The starting design is a 64-residue, three-helix minibinder that lies across the helices of its target, an HTH arsR-type domain-containing protein from Methylobacteriaceae.

Target sequence: MEPSRPFASRRLLRAIEAALGRDGSITPLSLAELPKKMGVLSQEKRFLTFTFLLHAPSALTSQEIAEAIKDQHSNVLRNLHVLTAENLLVVEQDPVTSIYRYAINRITVGQIVAYFTVT

Starting binder: MLTIDERAALIAFLLVPPYMARSGGNPKNFPKIASKTLKEVKEALENDDKEKLEEFNKIIMESL

A model of the two together, with the target as the first chain:
Amino acid sequence: MEPSRPFASRRLLRAIEAALGRDGSITPLSLAELPKKMGVLSQEKRFLTFTFLLHAPSALTSQEIAEAIKDQHSNVLRNLHVLTAENLLVVEQDPVTSIYRYAINRITVGQIVAYFTVT
Amino acid sequence: MLTIDERAALIAFLLVPPYMARSGGNPKNFPKIASKTLKEVKEALENDDKEKLEEFNKIIMESL
């Protein structure tokens, strides 16, 4: 496993720092976009899934996520699809094994943080 | 304008990293911490608990 345990927290902080304008380029999510994303995140199982991935050192499979948050795999998969559709997550497929892995969308997270810090 | 649930999700997701750090970062504590945080923030917003909301803001800003 490449990343160490505090690595996930450090990556989130760096994404937040970038959003807060170390380079000044991160645009806060607008009031046209933010409510839908926050509404998706307000459901407990989706919230658990997303925030677990915030701490993850690398992209994870749906099975790994299901084990971590103690939820049924089918529920996790459904929630991952909803979160990915809202650009809260990104998904990659291993070209050899065809296995899908999910991670937070760091651009979207930065835009959410920017909304909080600007308003 | 964000609803209470939407505001709760925003504030709570920002609180989980510092709360995990304060508990030693043990992954086994994550589901409990995340669920409790979402509930506490929602309750504080519903009750207009200004002292608790200011405490949340300080924790988030210190972690940035």

All structures and binding outcomes here come from computation, not measurement.

The binder's first helix sets L10 against target M38, Y115 and F116, and F13 against target F47, F50, L54, V109 and I112. Its second helix places F30 on target L48, T51, F52 and H55, while its third reaches target F116 through I60. Each candidate mutates the current lead, initially this design, and replaces it only if predicted to bind better.

Should E6Q/R22K/P27I bind the target worse than the starting design?

Prediction: No, it should bind better. Binder Q6 keeps its packing on target P35 and M38, adds G39, and hydrogen-bonds to the P35 backbone, as an amide can and a charged glutamate cannot. Binder I27 gains a contact with target F52, while K22 makes no steady contact. No single mutation can take the credit, and all three are carried forward.

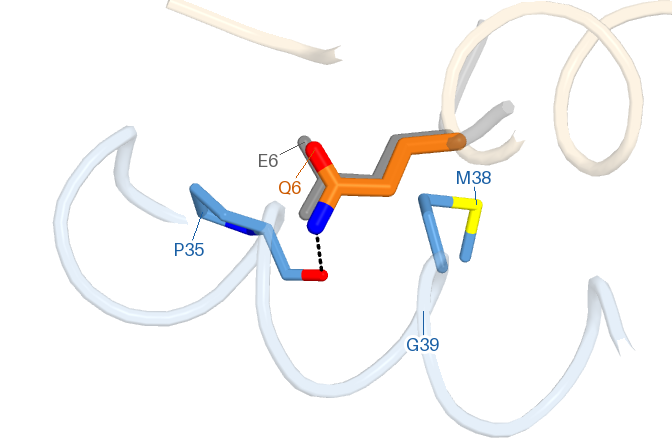
E6Q beside target P35, M38 and G39, with the old side chain gray, the new one orange and target residues blue. These views use one predicted model apiece and draw its polar contacts as dashes; the description keeps to bonds found in a majority of the models.

Would F13R/V16L/S63D hurt how this binder sticks?

Prediction: Yes, badly, and no reliable pose emerges. Binder F13 sits among target F47, F50, L54 and I112, a greasy site that probably cannot accommodate arginine's charge. The larger leucine near target F47 or the new aspartate could also contribute.

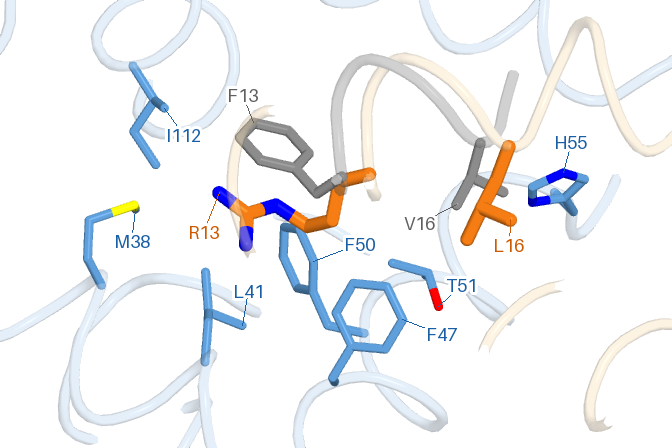
F13R and V16L with target F47, F50, T51 and I112.

What does P17M do to binding?

Prediction: It weakens binding greatly. Binder P17 rests on target L12, and methionine touches both L12 and L13. The contacts do not explain the loss, though proline's compact ring may matter to the helix's shape.

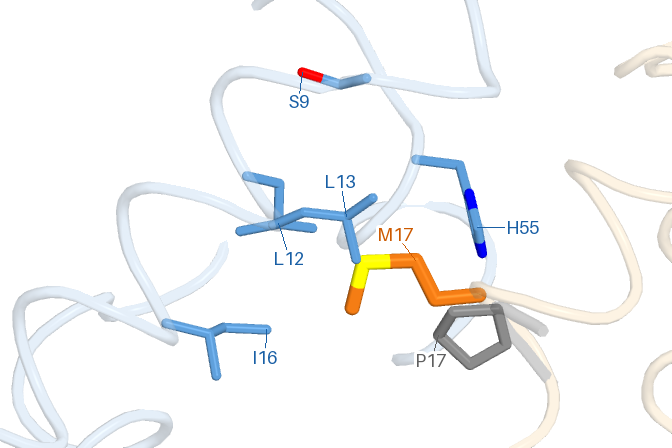
P17M with target L12, L13 and H55.

Is Q6Y/F13L/L64Q worth making?

Prediction: Probably not; binding falls steeply and the binder's placement becomes uncertain. Tyrosine replaces the amide bonded to target P35, leucine offers less surface to target F50 and L54, and glutamine puts a polar group where binder L64 meets target V113. Any of these could be responsible.

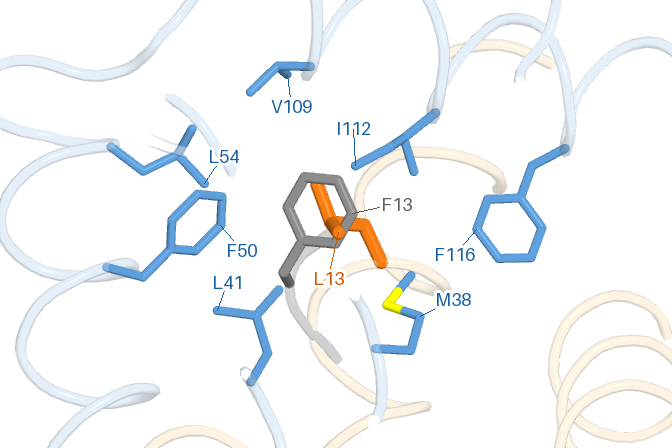
F13L with target F50, L54, V109 and I112.

Should L10V bind worse than the current lead?

Prediction: Yes, far worse, with no dependable pose. Binder L10 reaches target M38, Y115 and F116. Valine is also hydrophobic, but it is shorter and less comfortable in a helix, so this site appears to need leucine's reach or shape.

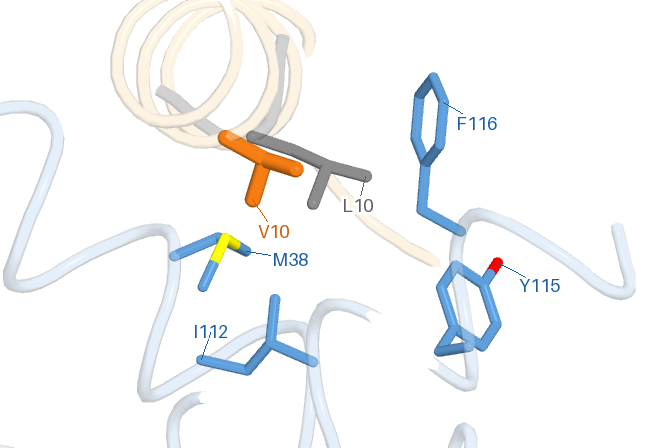
L10V, laid onto the earlier design's pose, with target M38, Y115 and F116.

Would F30E hurt the binder's hold on the target?

Prediction: No, it should actually help. Binder F30 lies against target L48, T51 and F52. Glutamate gives up L48, but touches H55 and forms hydrogen bonds to T51 and the F52 backbone. Binder V16 also gains target T51, and I27 gains target A56. Polar bonding and a better overall fit plausibly outweigh the lost ring. F30E joins the current lead.

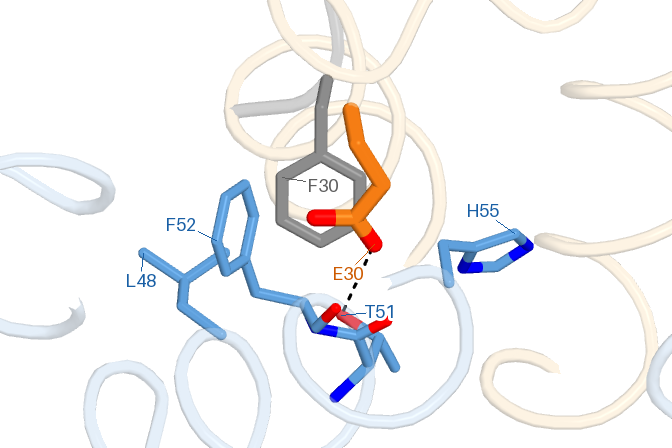
F30E with target L48, T51, F52 and H55.

How does V16E/L38Y/L64F affect binding?

Prediction: It weakens binding sharply, leaving no trustworthy pose. Glutamate brings charge to where binder V16 meets target F47, T51 and H55. Rings replace the binder leucines lying against target E44 and F47 and against target L12 and V113. Buried charge, crowding or both may be at work.

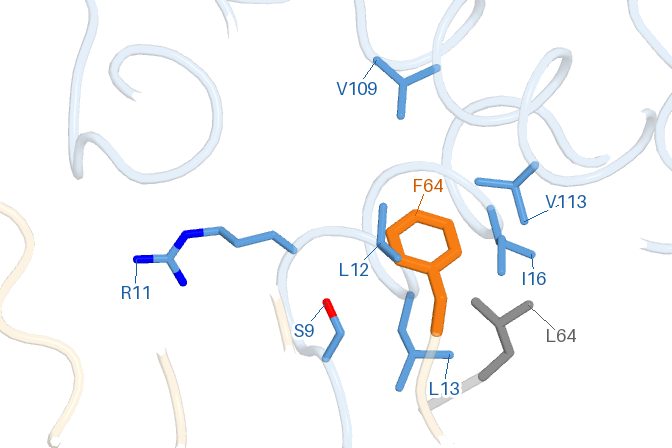
L64F, laid onto the earlier design's pose, with target L12, I16 and V113.

What about Q6E/I27P/E30F: is it worth it?

Prediction: Probably not; binding drops a long way. These reversions shift the pose. Binder F30 moves to a patch including target L34, M38, Y115 and F116, P27 lands on target P35 and K36, and E6 only grazes target T117. Together, the replaced residues seem to help hold the binder in register.

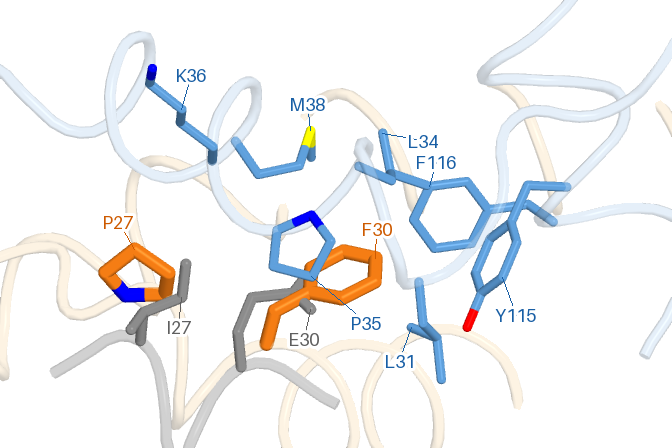
E30F and I27P, with the old binder laid onto the new pose, near target L34, P35, K36 and F116.

Should I27V/E30A/A34L bind worse than the current lead?

Prediction: Yes, much worse, and the pose is unresolved. Alanine cannot make binder E30's side-chain hydrogen bonds, and valine has less reach toward target F52, H55 and A56. Leucine may also be too large where binder A34 meets target F47.

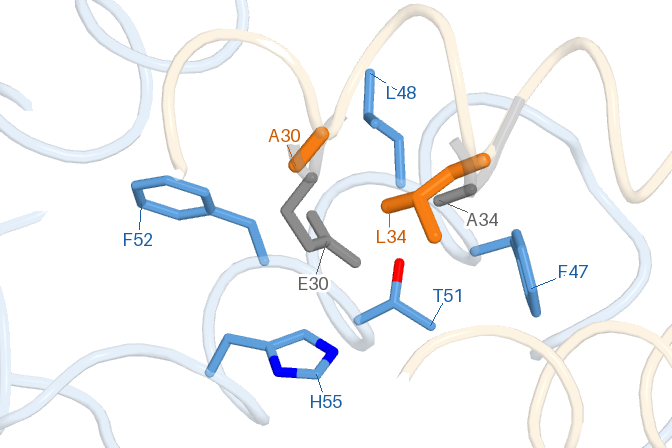
A34L and E30A with target F47, T51, F52 and H55.

Would A9L/L38W/L64F hurt binding?

Prediction: Yes, severely, with no convincing placement. All three enlarge a side chain already in contact: binder A9 with target L41 and S42, L38 with target E44 and F47, and L64 with target L12 and V113. Crowding is a reasonable guess, though its location is unclear.

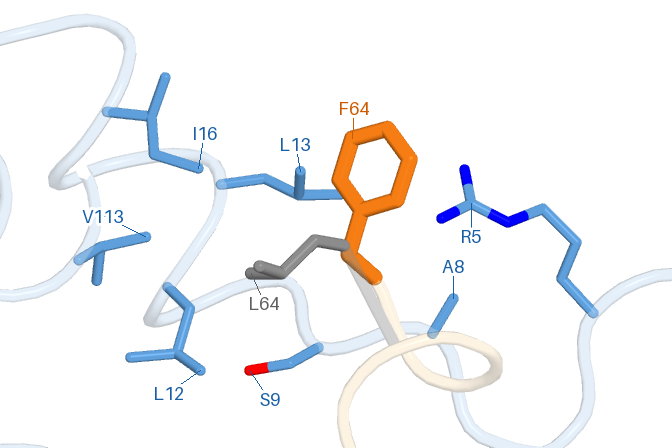
L64F, laid onto the earlier design's pose, with target R5, L12 and V113.

What does P17M do now that the binder carries E30?

Prediction: It again weakens binding greatly, this time without a reliable pose. Binder P17 touches target L12 and H55 in the current lead. A loss in both backgrounds suggests that a long, flexible side chain cannot stand in for proline here.

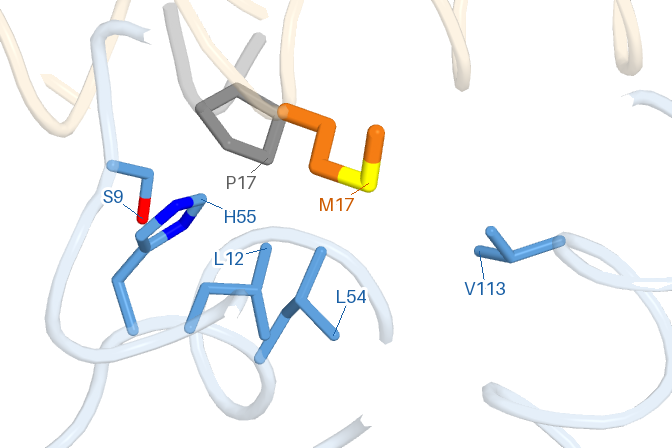
P17M with target L12, L54 and H55.

Is S63F worth adopting?

Prediction: Not for binding; little change is expected. Binder S63 shares a backbone hydrogen bond with target S9. Phenylalanine instead leans on target S9 and L12, while binder V16 loses target T51. The gains and losses may cancel, and S63 stays.

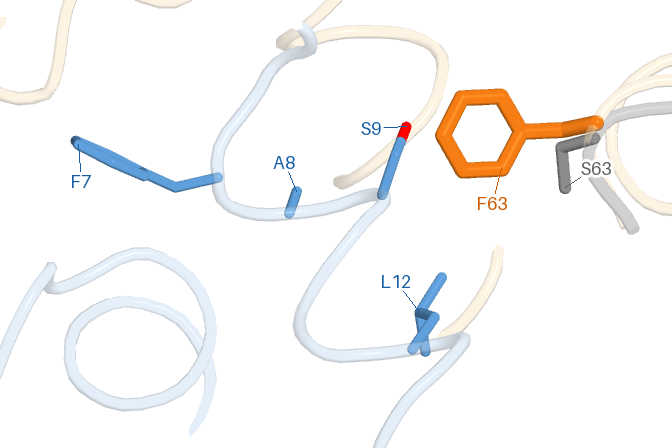
S63F with target F7, S9 and L12.

Should L64A bind worse than the current lead?

Prediction: Yes, worse. Binder L64 nestles against target L12 and V113, and its backbone bonds to target R5. Alanine merely brushes R5. Binder F13 also loses target F47, and V16 loses target T51 and H55, suggesting that the terminal leucine steadies the wider interface.

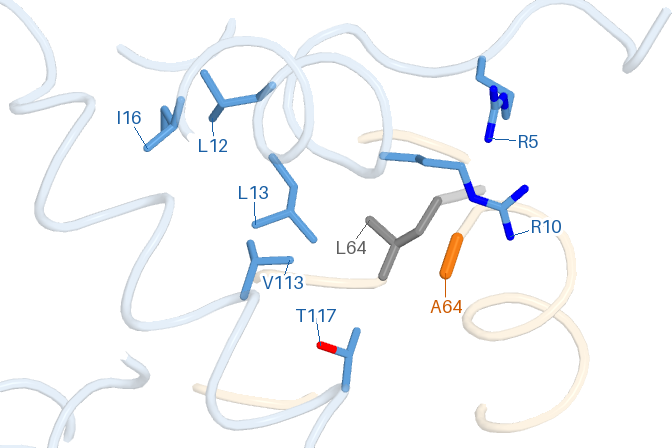
L64A with target R5, L12 and V113.

Would I27K/A34V/E62P hurt how the binder sticks?

Prediction: Yes, considerably, and no clear pose is found. Lysine brings charge to binder I27's contact with target F52, H55 and A56, and valine adds bulk beside target F47. Binder E62 hardly meets the target, but proline could distort the third helix near L64. These effects cannot be separated.

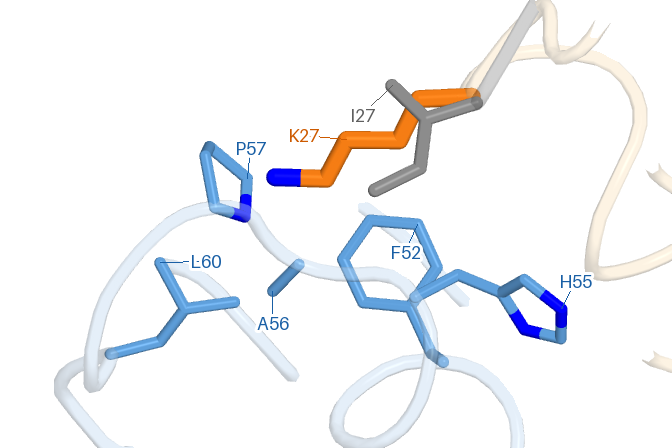
I27K, laid onto the earlier design's pose, with target F52, H55 and A56.

What does E30Y/A34S/L64I do to binding?

Prediction: It weakens binding greatly. Binder Y30 keeps glutamate's hydrogen-bond partners, and S34 trades packing on target F47 for a bond to target T51. Binder I64 touches target L12 and I16 but loses V113 and R5. Binder M20 and I27 both leave target H55, and I27 also leaves A56. Hydrogen bonds alone do not seem to make up for lost packing.

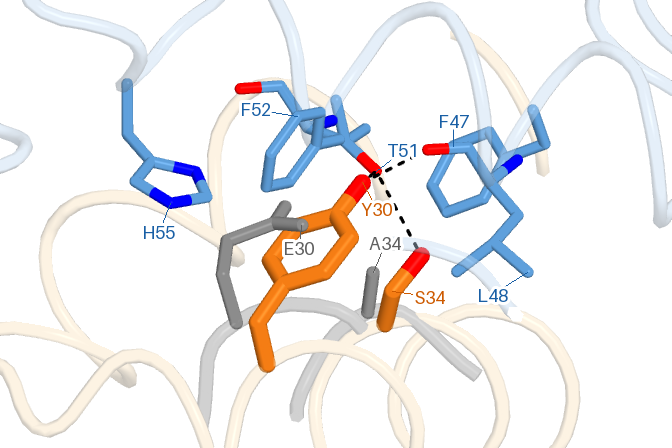
E30Y and A34S with target F47, T51, F52 and H55.

Is E30K/E62Q/L64K worth a try?

Prediction: Probably not; binding falls heavily and the pose is uncertain. Lysine reverses the binder's charge beside target T51 and H55, and another lysine replaces the leucine against target L12 and V113. Both are likelier causes than E62Q, which barely reaches target R5, but neither is tested alone.

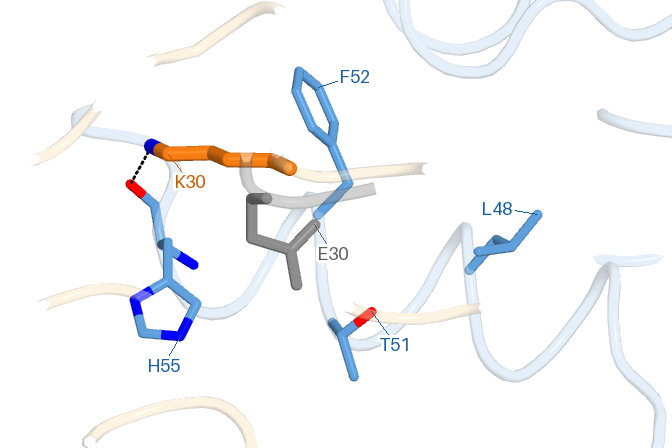
E30K with target T51, F52 and H55.

Should N57Y bind worse than the current lead?

Prediction: No, about the same. Binder N57 only skims target F116, whereas tyrosine rests against it. Other binder residues already cover F116, which may leave little to gain. N57 stays.

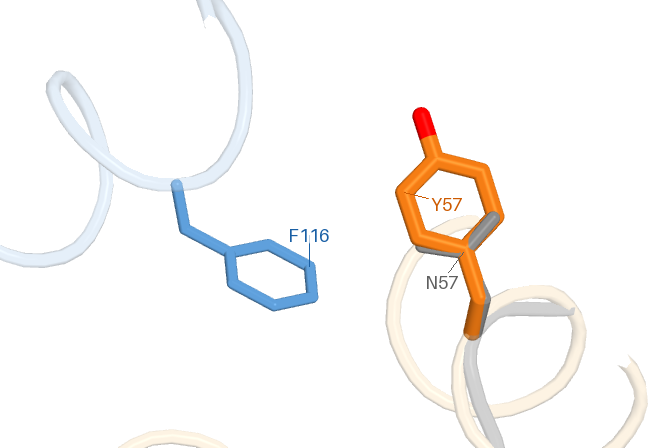
N57Y with target F116.

Would L38M hurt binding?

Prediction: No, likely no real effect. Binder L38 touches target E44 and F47, and methionine keeps only F47. Binder S35 loses its hydrogen bond to target E44, and L64 its bond to target R5, so these bonds appear dispensable here. L38 stays.

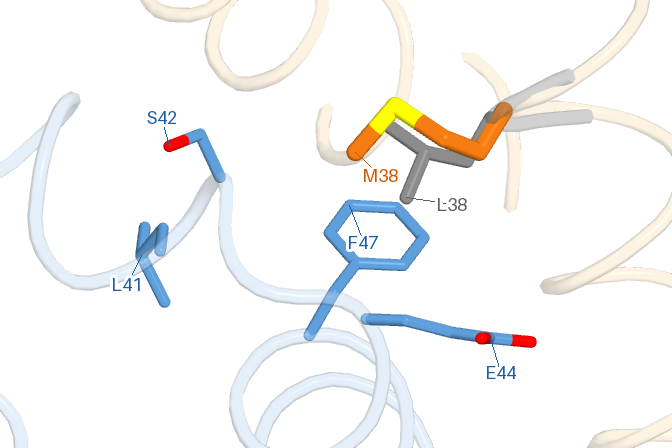
L38M with target E44 and F47.

How does K42L affect binding?

Prediction: Nothing notable; binding holds steady. Binder K42 scarcely touches target S42, and leucine makes no lasting contact. The position probably lies too far out to matter, and K42 stays.

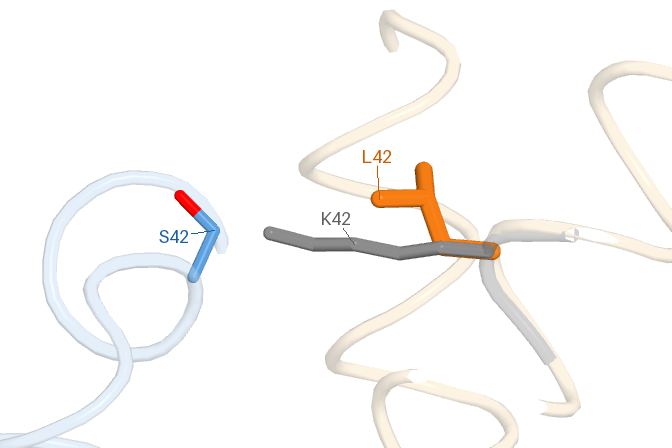
K42L with target S42.

The best design overall carries E6Q/R22K/P27I/F30E. It has a confidently modelled interface and is predicted to bind far better than the starting design.

Final binder: MLTIDQRAALIAFLLVPPYMAKSGGNIKNEPKIASKTLKEVKEALENDDKEKLEEFNKIIMESL

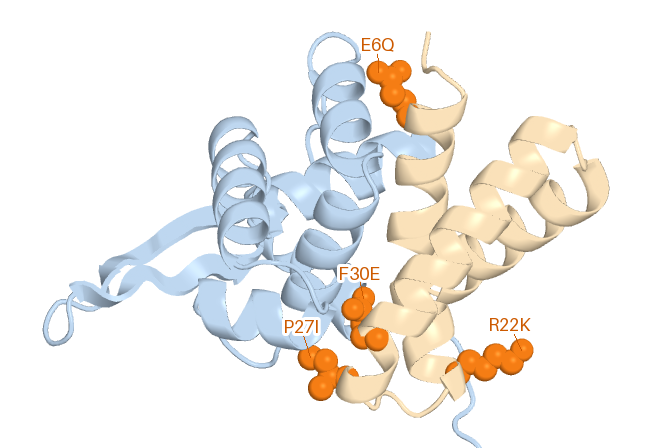
The final complex, with the target pale blue, the binder pale orange and the side chains that differ from the start as orange spheres.

For this target, the predictions favor a closely fitted hydrophobic center with polar bonds beside it. Single mutations give the clearest evidence. They support binder L10 against target M38, Y115 and F116, P17 against target L12 and H55, L64 against target L12 and V113, and E30 bonding to target T51 and F52.

Grouped mutations suggest, less firmly, keeping the binder's aromatic F13 in the pocket around target F50, the amide of Q6 beside target P35, and hydrophobic I27 on target F52. They also suggest small nonpolar side chains at binder positions 9, 16 and 34. Binder positions 38, 42, 57 and 63 each tolerate a substitution without predicted gain.

The predictions argue against shortening binder L10 or L64 and against methionine in place of P17. More tentatively, they discourage putting charge on the target's hydrophobic patches or adding bulk where side chains already meet.